Fitting a minibinder to the helical face of an Hpt domain

A surface that mixes greasy and polar side chains poses an awkward chemical problem: a binder has to shield the hydrocarbon from water without stranding the polar groups beside it. The target here, an Hpt domain-containing protein from Pseudotabrizicola, offers just such a face, with leucine, isoleucine, valine and phenylalanine set among glutamates and amides.

Target sequence: MIDWQIANDLKQAIGPEVFEEVVTVFFQETDSTLNRLLGATTADAMKSELHFMKGSALNLGFSDLAQICQRLESRAEAGESDLPLAQVKTIYSASQDEFSRRRAEMIA

Starting binder, 70 residues: MEIEKTFLQVLKNMLEKEEAEEAQKEADKVKDPEGLLKLVKKIMLEKGPPGKMPEIIVEQIDERIKELRQ

Modelled complex:
């Protein structure tokens, strides 16, 4: 679900305190983007939100989230608006849980 | 690993494969730590994702450049 090498590379570069700030910002922005995505009614709106979420997910190594966003973004680009957006929420929630479990181990 | 190379790896993780390869090729031409940090910052601002996360990372790059100049 998560590419931990990406997350660890970031933590190594910016340090643990700034890393925690970045994680907080990521969750805040991704929560907002997901809410907009789930409320979107046009393929163009869905495409835009999926593109943003994909980019954010790649930054922290949320590889499964980035993958589902990429697949659905491609379908929205093709004009589809009847997309299984709940899968994005499911994957995001699972990735948050995984990150939270491992995050506690990284801090210890 | 040297901090400028660690930030280069962070940048490469954010980019598509072709863009990461291009960034590495540009990085190979740069021999000094400050120059490499400036290159990483430039590419991150040009090709990185939008939002607050890249801004925070760029601030850390600026702090490392500032430390190198002391």

The structures are computer models, and every effect on binding is a prediction from them, not a measurement.

The binder meets the target with helix 1, helix 4 and the loop leading into helix 4. Each round swaps one or more residues in the baseline, the best design so far. Target residues are labelled as such, and all others belong to the binder.

Round 1. I57M changes a helix 4 isoleucine that rests against target L10. The swap is predicted to be beneficial and enters the baseline. Methionine reaches both target L10 and V22, probably because its unbranched chain extends farther across this greasy patch. The pose also shifts, so the gain may not be purely local: on helix 1, V10 moves from target D9 and L10 to N59, and N13 gains a hydrogen bond to target N59.

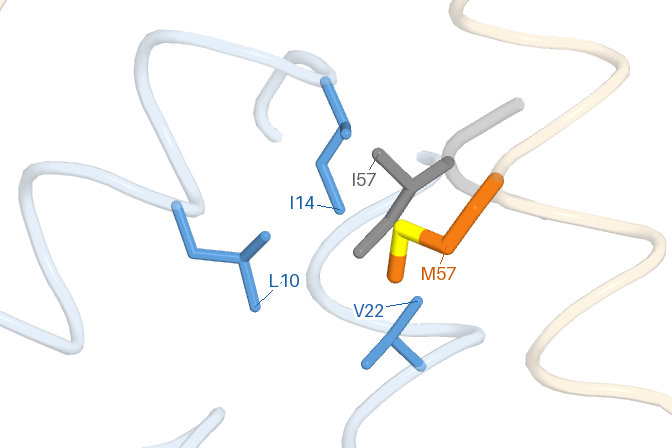
I57M beside target L10, I14 and V22, with the old side chain gray, the new one orange and target residues blue. The close-ups each come from a single predicted structure, whose polar contacts are dashed; only those that persist from model to model count as bonds in the text.

Round 2. F7M replaces the helix 1 ring lying on target A13 and I14, while K52E reverses a helix 4 charge next to target V25. Together they are predicted to be strongly deleterious. M7 only grazes target I14, and R64 on helix 4 loses a hydrogen bond to the backbone of target A13. E52 keeps the V25 contact and forms a backbone hydrogen bond with target E29, but places acid near acid. Either swap could be responsible.

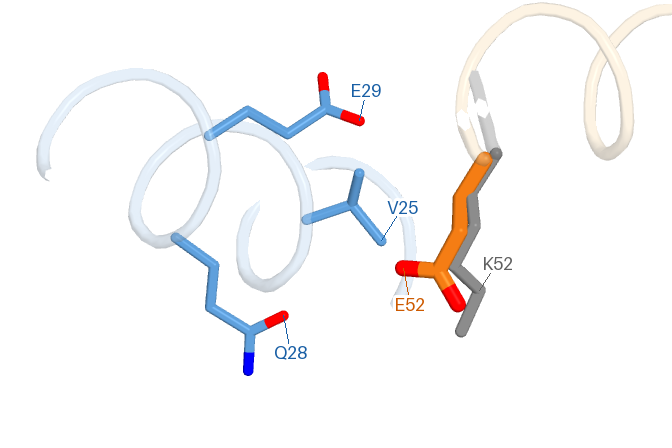
K52E with target V25, Q28 and E29.

Round 3. V10N and N13F alter helix 1, where V10 touches target N59, and N13 touches target L58 and hydrogen-bonds to N59. The prediction is deleterious. N10 makes its own hydrogen bond to target N59, and F13 lies against both target residues. Apparently, moving the amide one turn along the helix does not substitute for the original arrangement.

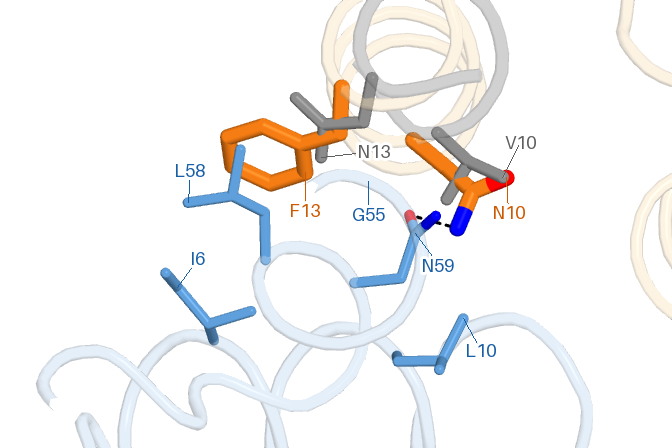
N13F and V10N among target I6, L10, G55, L58 and N59.

Round 4. M1N and Q9K change residues that just brush target D9 and N59, respectively, and F7M again replaces the ring on target A13 and I14. This set is predicted to be highly deleterious. N1 has no lasting contact, K9 stays marginal, and M7 scarcely reaches target I14. As in round 2, R64 loses its hydrogen bond and M57 leaves target L10, making the shared F7M the likeliest cause.

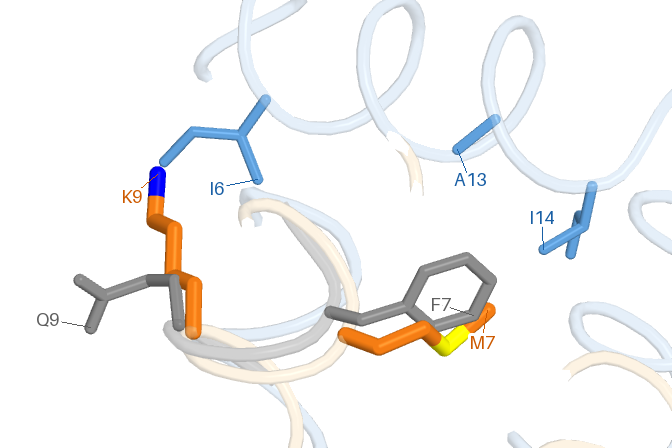
F7M and Q9K with target I6, A13 and I14.

Round 5. E26L in helix 2, M44F in helix 3 and P50R in the loop before helix 4 all replace residues with no consistent hold on the target. The trio is predicted to be beneficial, and all three join the baseline. R50 forms a salt bridge with target E49 and lies against target F52, though it also approaches the like-charged target R36. Arginine suits an acid beside an aromatic ring, but L26 and F44, still off the interface, might contribute through the fold.

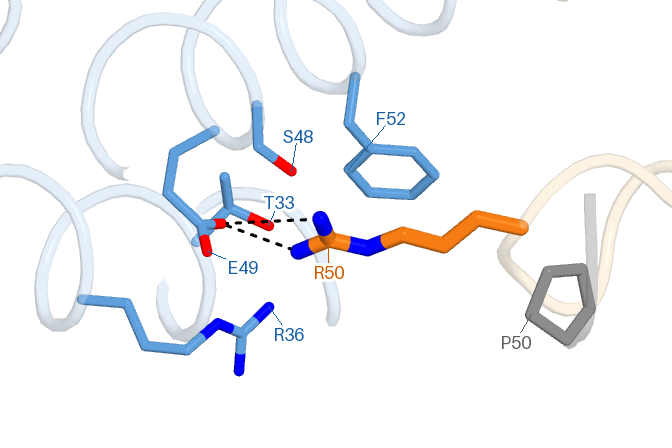
P50R with target T33, R36, S48, E49 and F52.

Round 6. F7W enlarges the ring on target A13 and I14, R50T replaces the arginine at target E49 and F52, and Q60D alters a helix 4 contact with target I14 and V18. The result is predicted to be severely deleterious. W7 keeps both partners, but T50 gives up the salt bridge and hardly meets target F52, while D60 loses target V18. Shorter side chains and an acid against hydrocarbon are plausible costs.

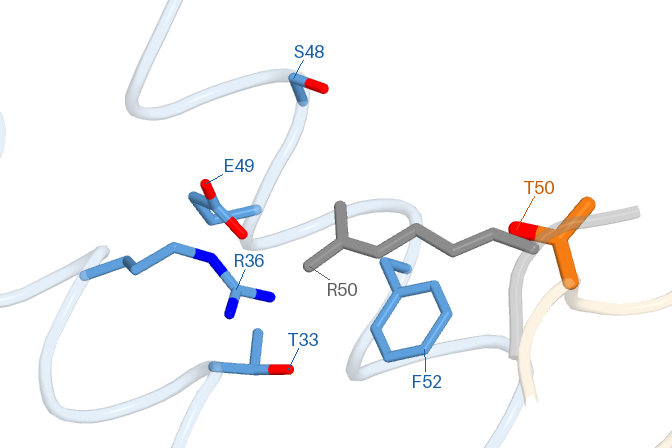
R50T facing target T33, R36, S48, E49 and F52.

Round 7. F7Y adds a hydroxyl to the ring on target A13 and I14, and V10H replaces the valine against target N59. The pair is predicted to be strongly deleterious. The model cannot place this variant reliably, so its contacts are unknown. Extra bulk and polarity may fit poorly under helix 1.

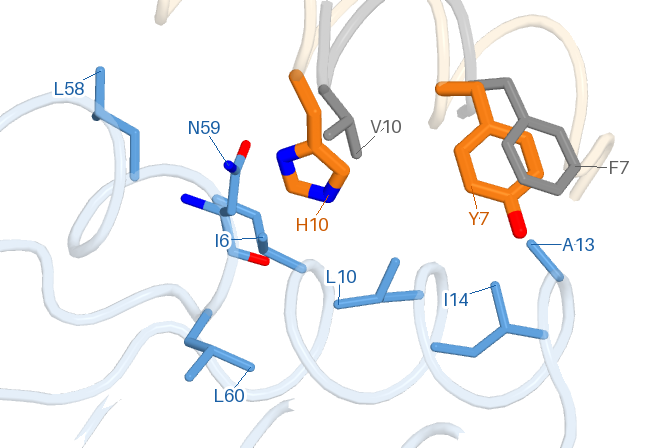
V10H and F7Y, laid onto the earlier design's pose, with target I6, L10, A13, I14, L58, N59 and L60.

Round 8. E16S shortens a loop residue touching target H51, and Q60L replaces the glutamine on target I14 and V18. A large deleterious effect is predicted. L60 keeps both contacts, but S16 nearly lets go of target H51, F7 leaves target A13, and R50 loses its salt bridge. Leucine looks a natural match for this patch, yet the pair seems to unsettle the wider interface.

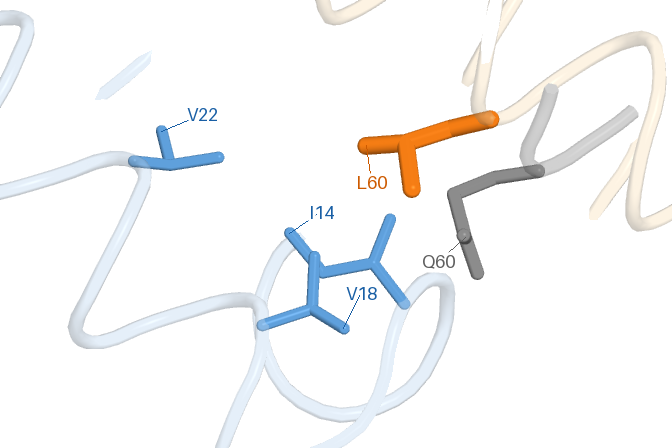
Q60L against target I14, V18 and V22.

Round 9. N13D changes the hydrogen-bond partner of target N59, L15E a loop residue skimming target H51, and M53L the helix 4 contact with target V22. The combination is predicted to be very deleterious, and no dependable pose emerges. Aspartate lacks asparagine's donor group and leucine has less reach than methionine, but these explanations remain guesses.

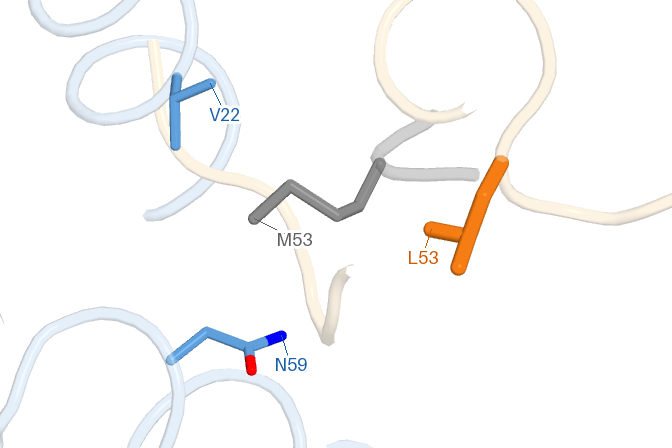
M53L, laid onto the earlier design's pose, with target V22 and N59.

Round 10. N13E and M53F revisit the asparagine at target L58 and N59 and the methionine on target V22. They are predicted to be sharply deleterious, again with no trustworthy placement. A rigid ring might crowd the space that methionine bends into, although the new acid could also be at fault.

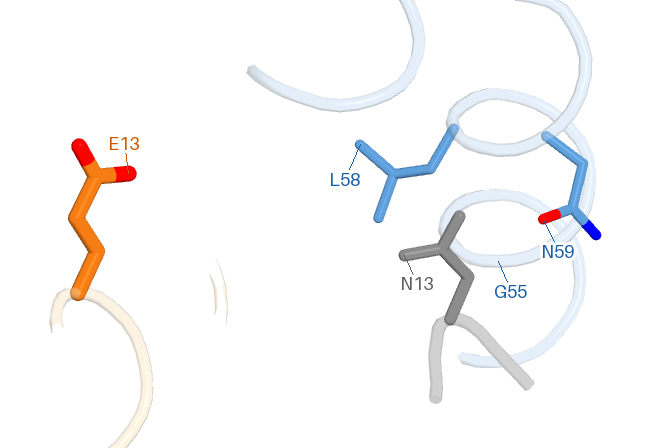
N13E, laid onto the earlier design's pose, near target G55, L58 and N59.

Round 11. K52R exchanges a lysine that lies on target V25 and makes a backbone hydrogen bond with target E29. The swap is predicted to be neutral, so the baseline keeps lysine. Arginine preserves both interactions, as one might expect from another long, positive side chain.

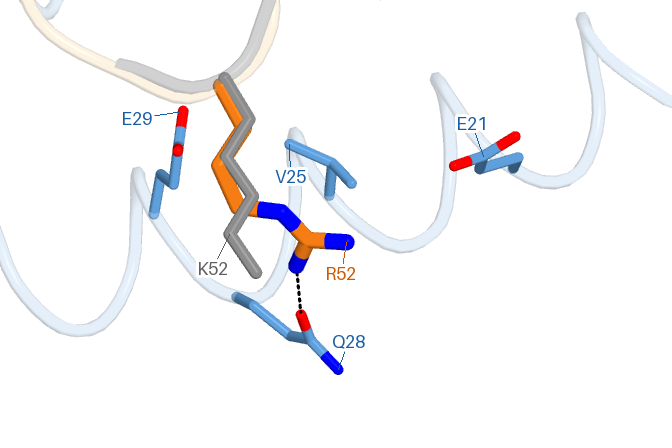
K52R with target E21, V25, Q28 and E29.

Round 12. R50Q replaces the arginine at target E49 and F52, and G51A adds a methyl to the loop glycine that skims target E29 and F52. The prediction is strongly deleterious. A51 settles on target F52, but Q50 holds no stable contact and the binder shifts. The missing salt bridge, the altered loop or both could explain it.

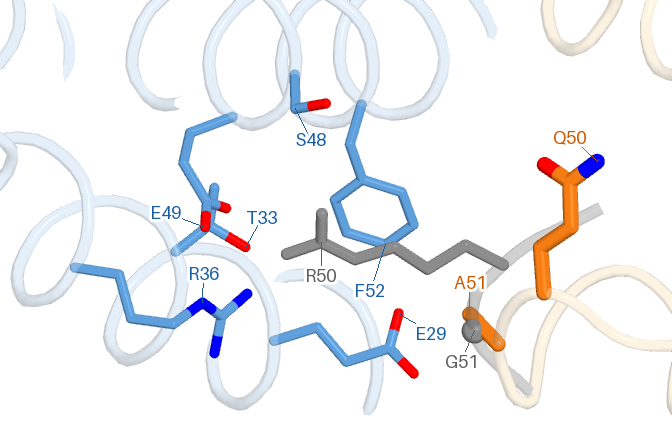
R50Q and G51A with target E29, T33, R36, S48, E49 and F52.

Round 13. G51R acts alone on that glycine, at the fringe of target E29 and F52. It is predicted to be highly deleterious. R51 lands on target F52, near the positive target R36, while R50 loses its contacts with target E49 and F52. The newcomer seems to displace a better-placed arginine, and the loop may also miss glycine's flexibility.

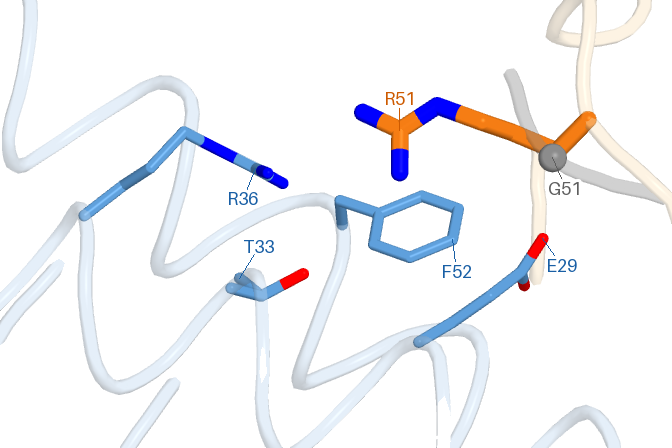
G51R with target E29, T33, R36 and F52.

Round 14. E16P replaces the loop glutamate on target H51, and G48K a loop glycine with no regular target contact. The two are predicted to be beneficial, and both pass into the baseline. P16 only brushes target H51, K48 finds no partner, and R64 regains its hydrogen bond to the backbone of target A13. These contacts explain little, though a stiffer loop or a more positive binder might help against this acidic face.

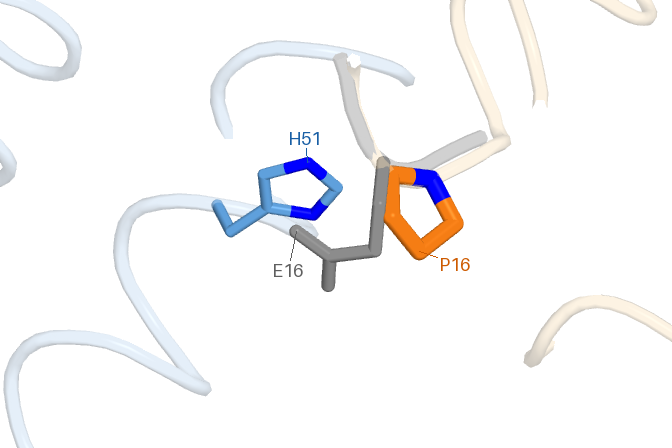
E16P beside target H51.

Round 15. N13E now comes alone, replacing an asparagine that touches target G55 and L58 and hydrogen-bonds to target N59. This is predicted to be deleterious. Glutamate retains only the L58 contact, suggesting that the site prefers a short, neutral amide able to donate a hydrogen bond.

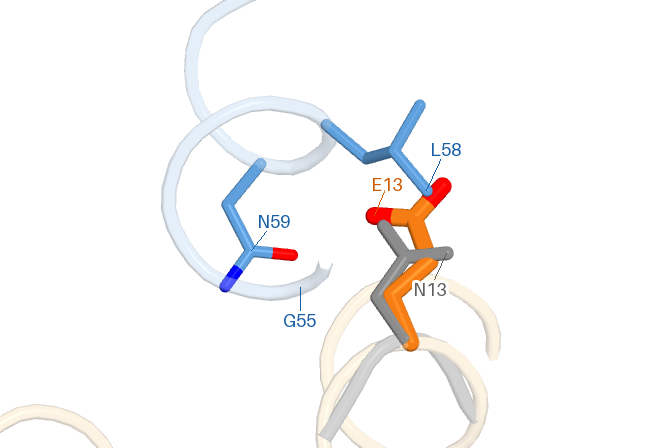
N13E with target G55, L58 and N59.

Round 16. F7W changes the ring on target A13 and I14, N13L the amide bonded to target N59, and P16K the proline near target H51. Their joint effect is predicted to be severely deleterious. W7 keeps its partners and L13 touches target L58 and N59, but K16 has no steady contact. Hydrogen bonds vanish from position 13, from R50 to target T33 and from R64 to target A13, so lost polar anchoring is a likely cost.

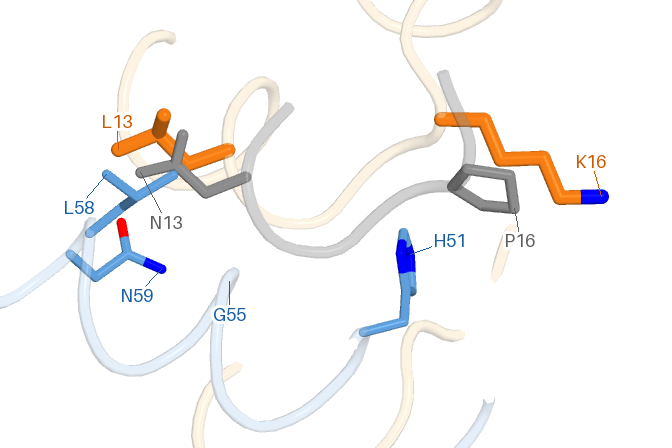
N13L and P16K with target H51, G55, L58 and N59.

Round 17. V10I adds one carbon to the valine against target N59. The predicted effect is neutral, and valine stays. Isoleucine makes the same contact, while T6 slips off target L10. There seems to be room for the extra carbon but little reward.

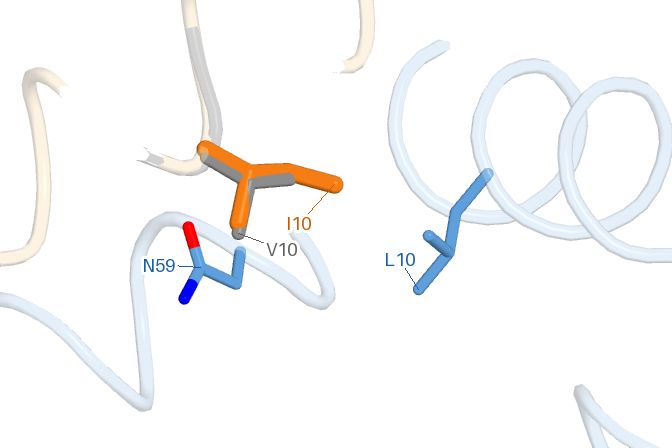
V10I with target L10 and N59.

Round 18. G51A is tested singly at the glycine bordering target E29 and F52. It is predicted to be strongly deleterious. Alanine gains contact with target F52 and no partner is lost, so the contacts do not account for the drop. Since arginine also fares badly here, the loop probably needs glycine's backbone freedom or its lack of bulk.

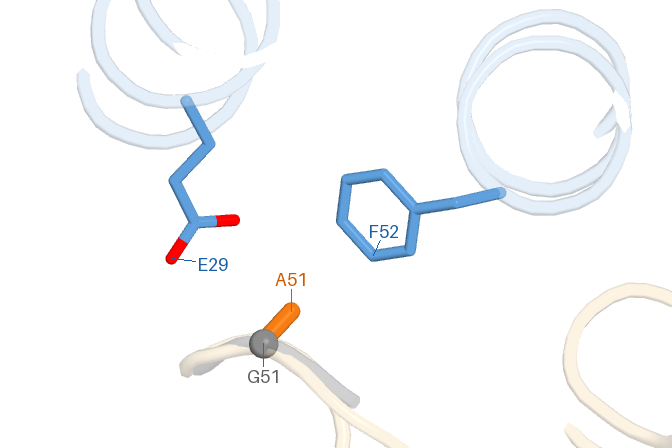
G51A with target E29 and F52.

The best design overall is the baseline from round 14, carrying E16P, E26L, M44F, G48K, P50R and I57M. It has a confidently modelled interface and is predicted to bind far better than the start.

Final binder: MEIEKTFLQVLKNMLPKEEAEEAQKLADKVKDPEGLLKLVKKIFLEKKPRGKMPEIMVEQIDERIKELRQ

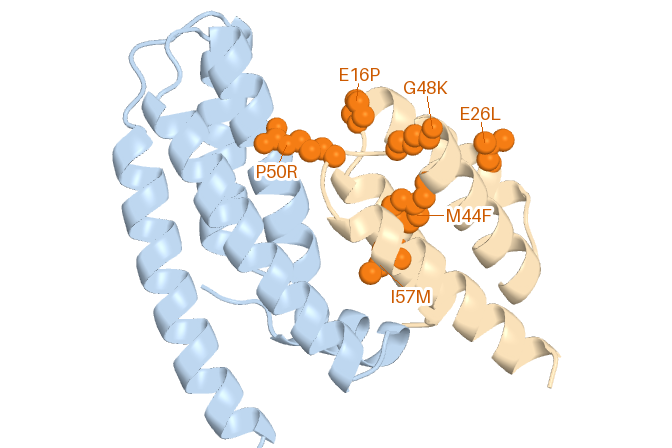
The final complex, with the target pale blue, the binder pale orange and side chains that differ from the start as orange spheres.

What does this target want? The predictions favor close nonpolar cover for target A13, I14, V18 and V22: phenylalanine at binder position 7, flexible methionines at 53 and 57, and support from I3, T6, I56 and Q60. Of these, only M57 was tested in isolation. At position 10, valine or isoleucine serves against target N59.

They also favor precise polar anchors. Asparagine at 13 hydrogen-bonds to target N59, and R64 to the backbone of target A13. Arginine at 50 engages target E49, T33 and F52 despite the nearby target R36, while position 52 accepts lysine or arginine near target E29.

The clearest things to avoid are a side chain in place of G51 and an acid at position 13. Replacing F7, R50, M53 or Q60 also looks risky, though that evidence comes from combined swaps.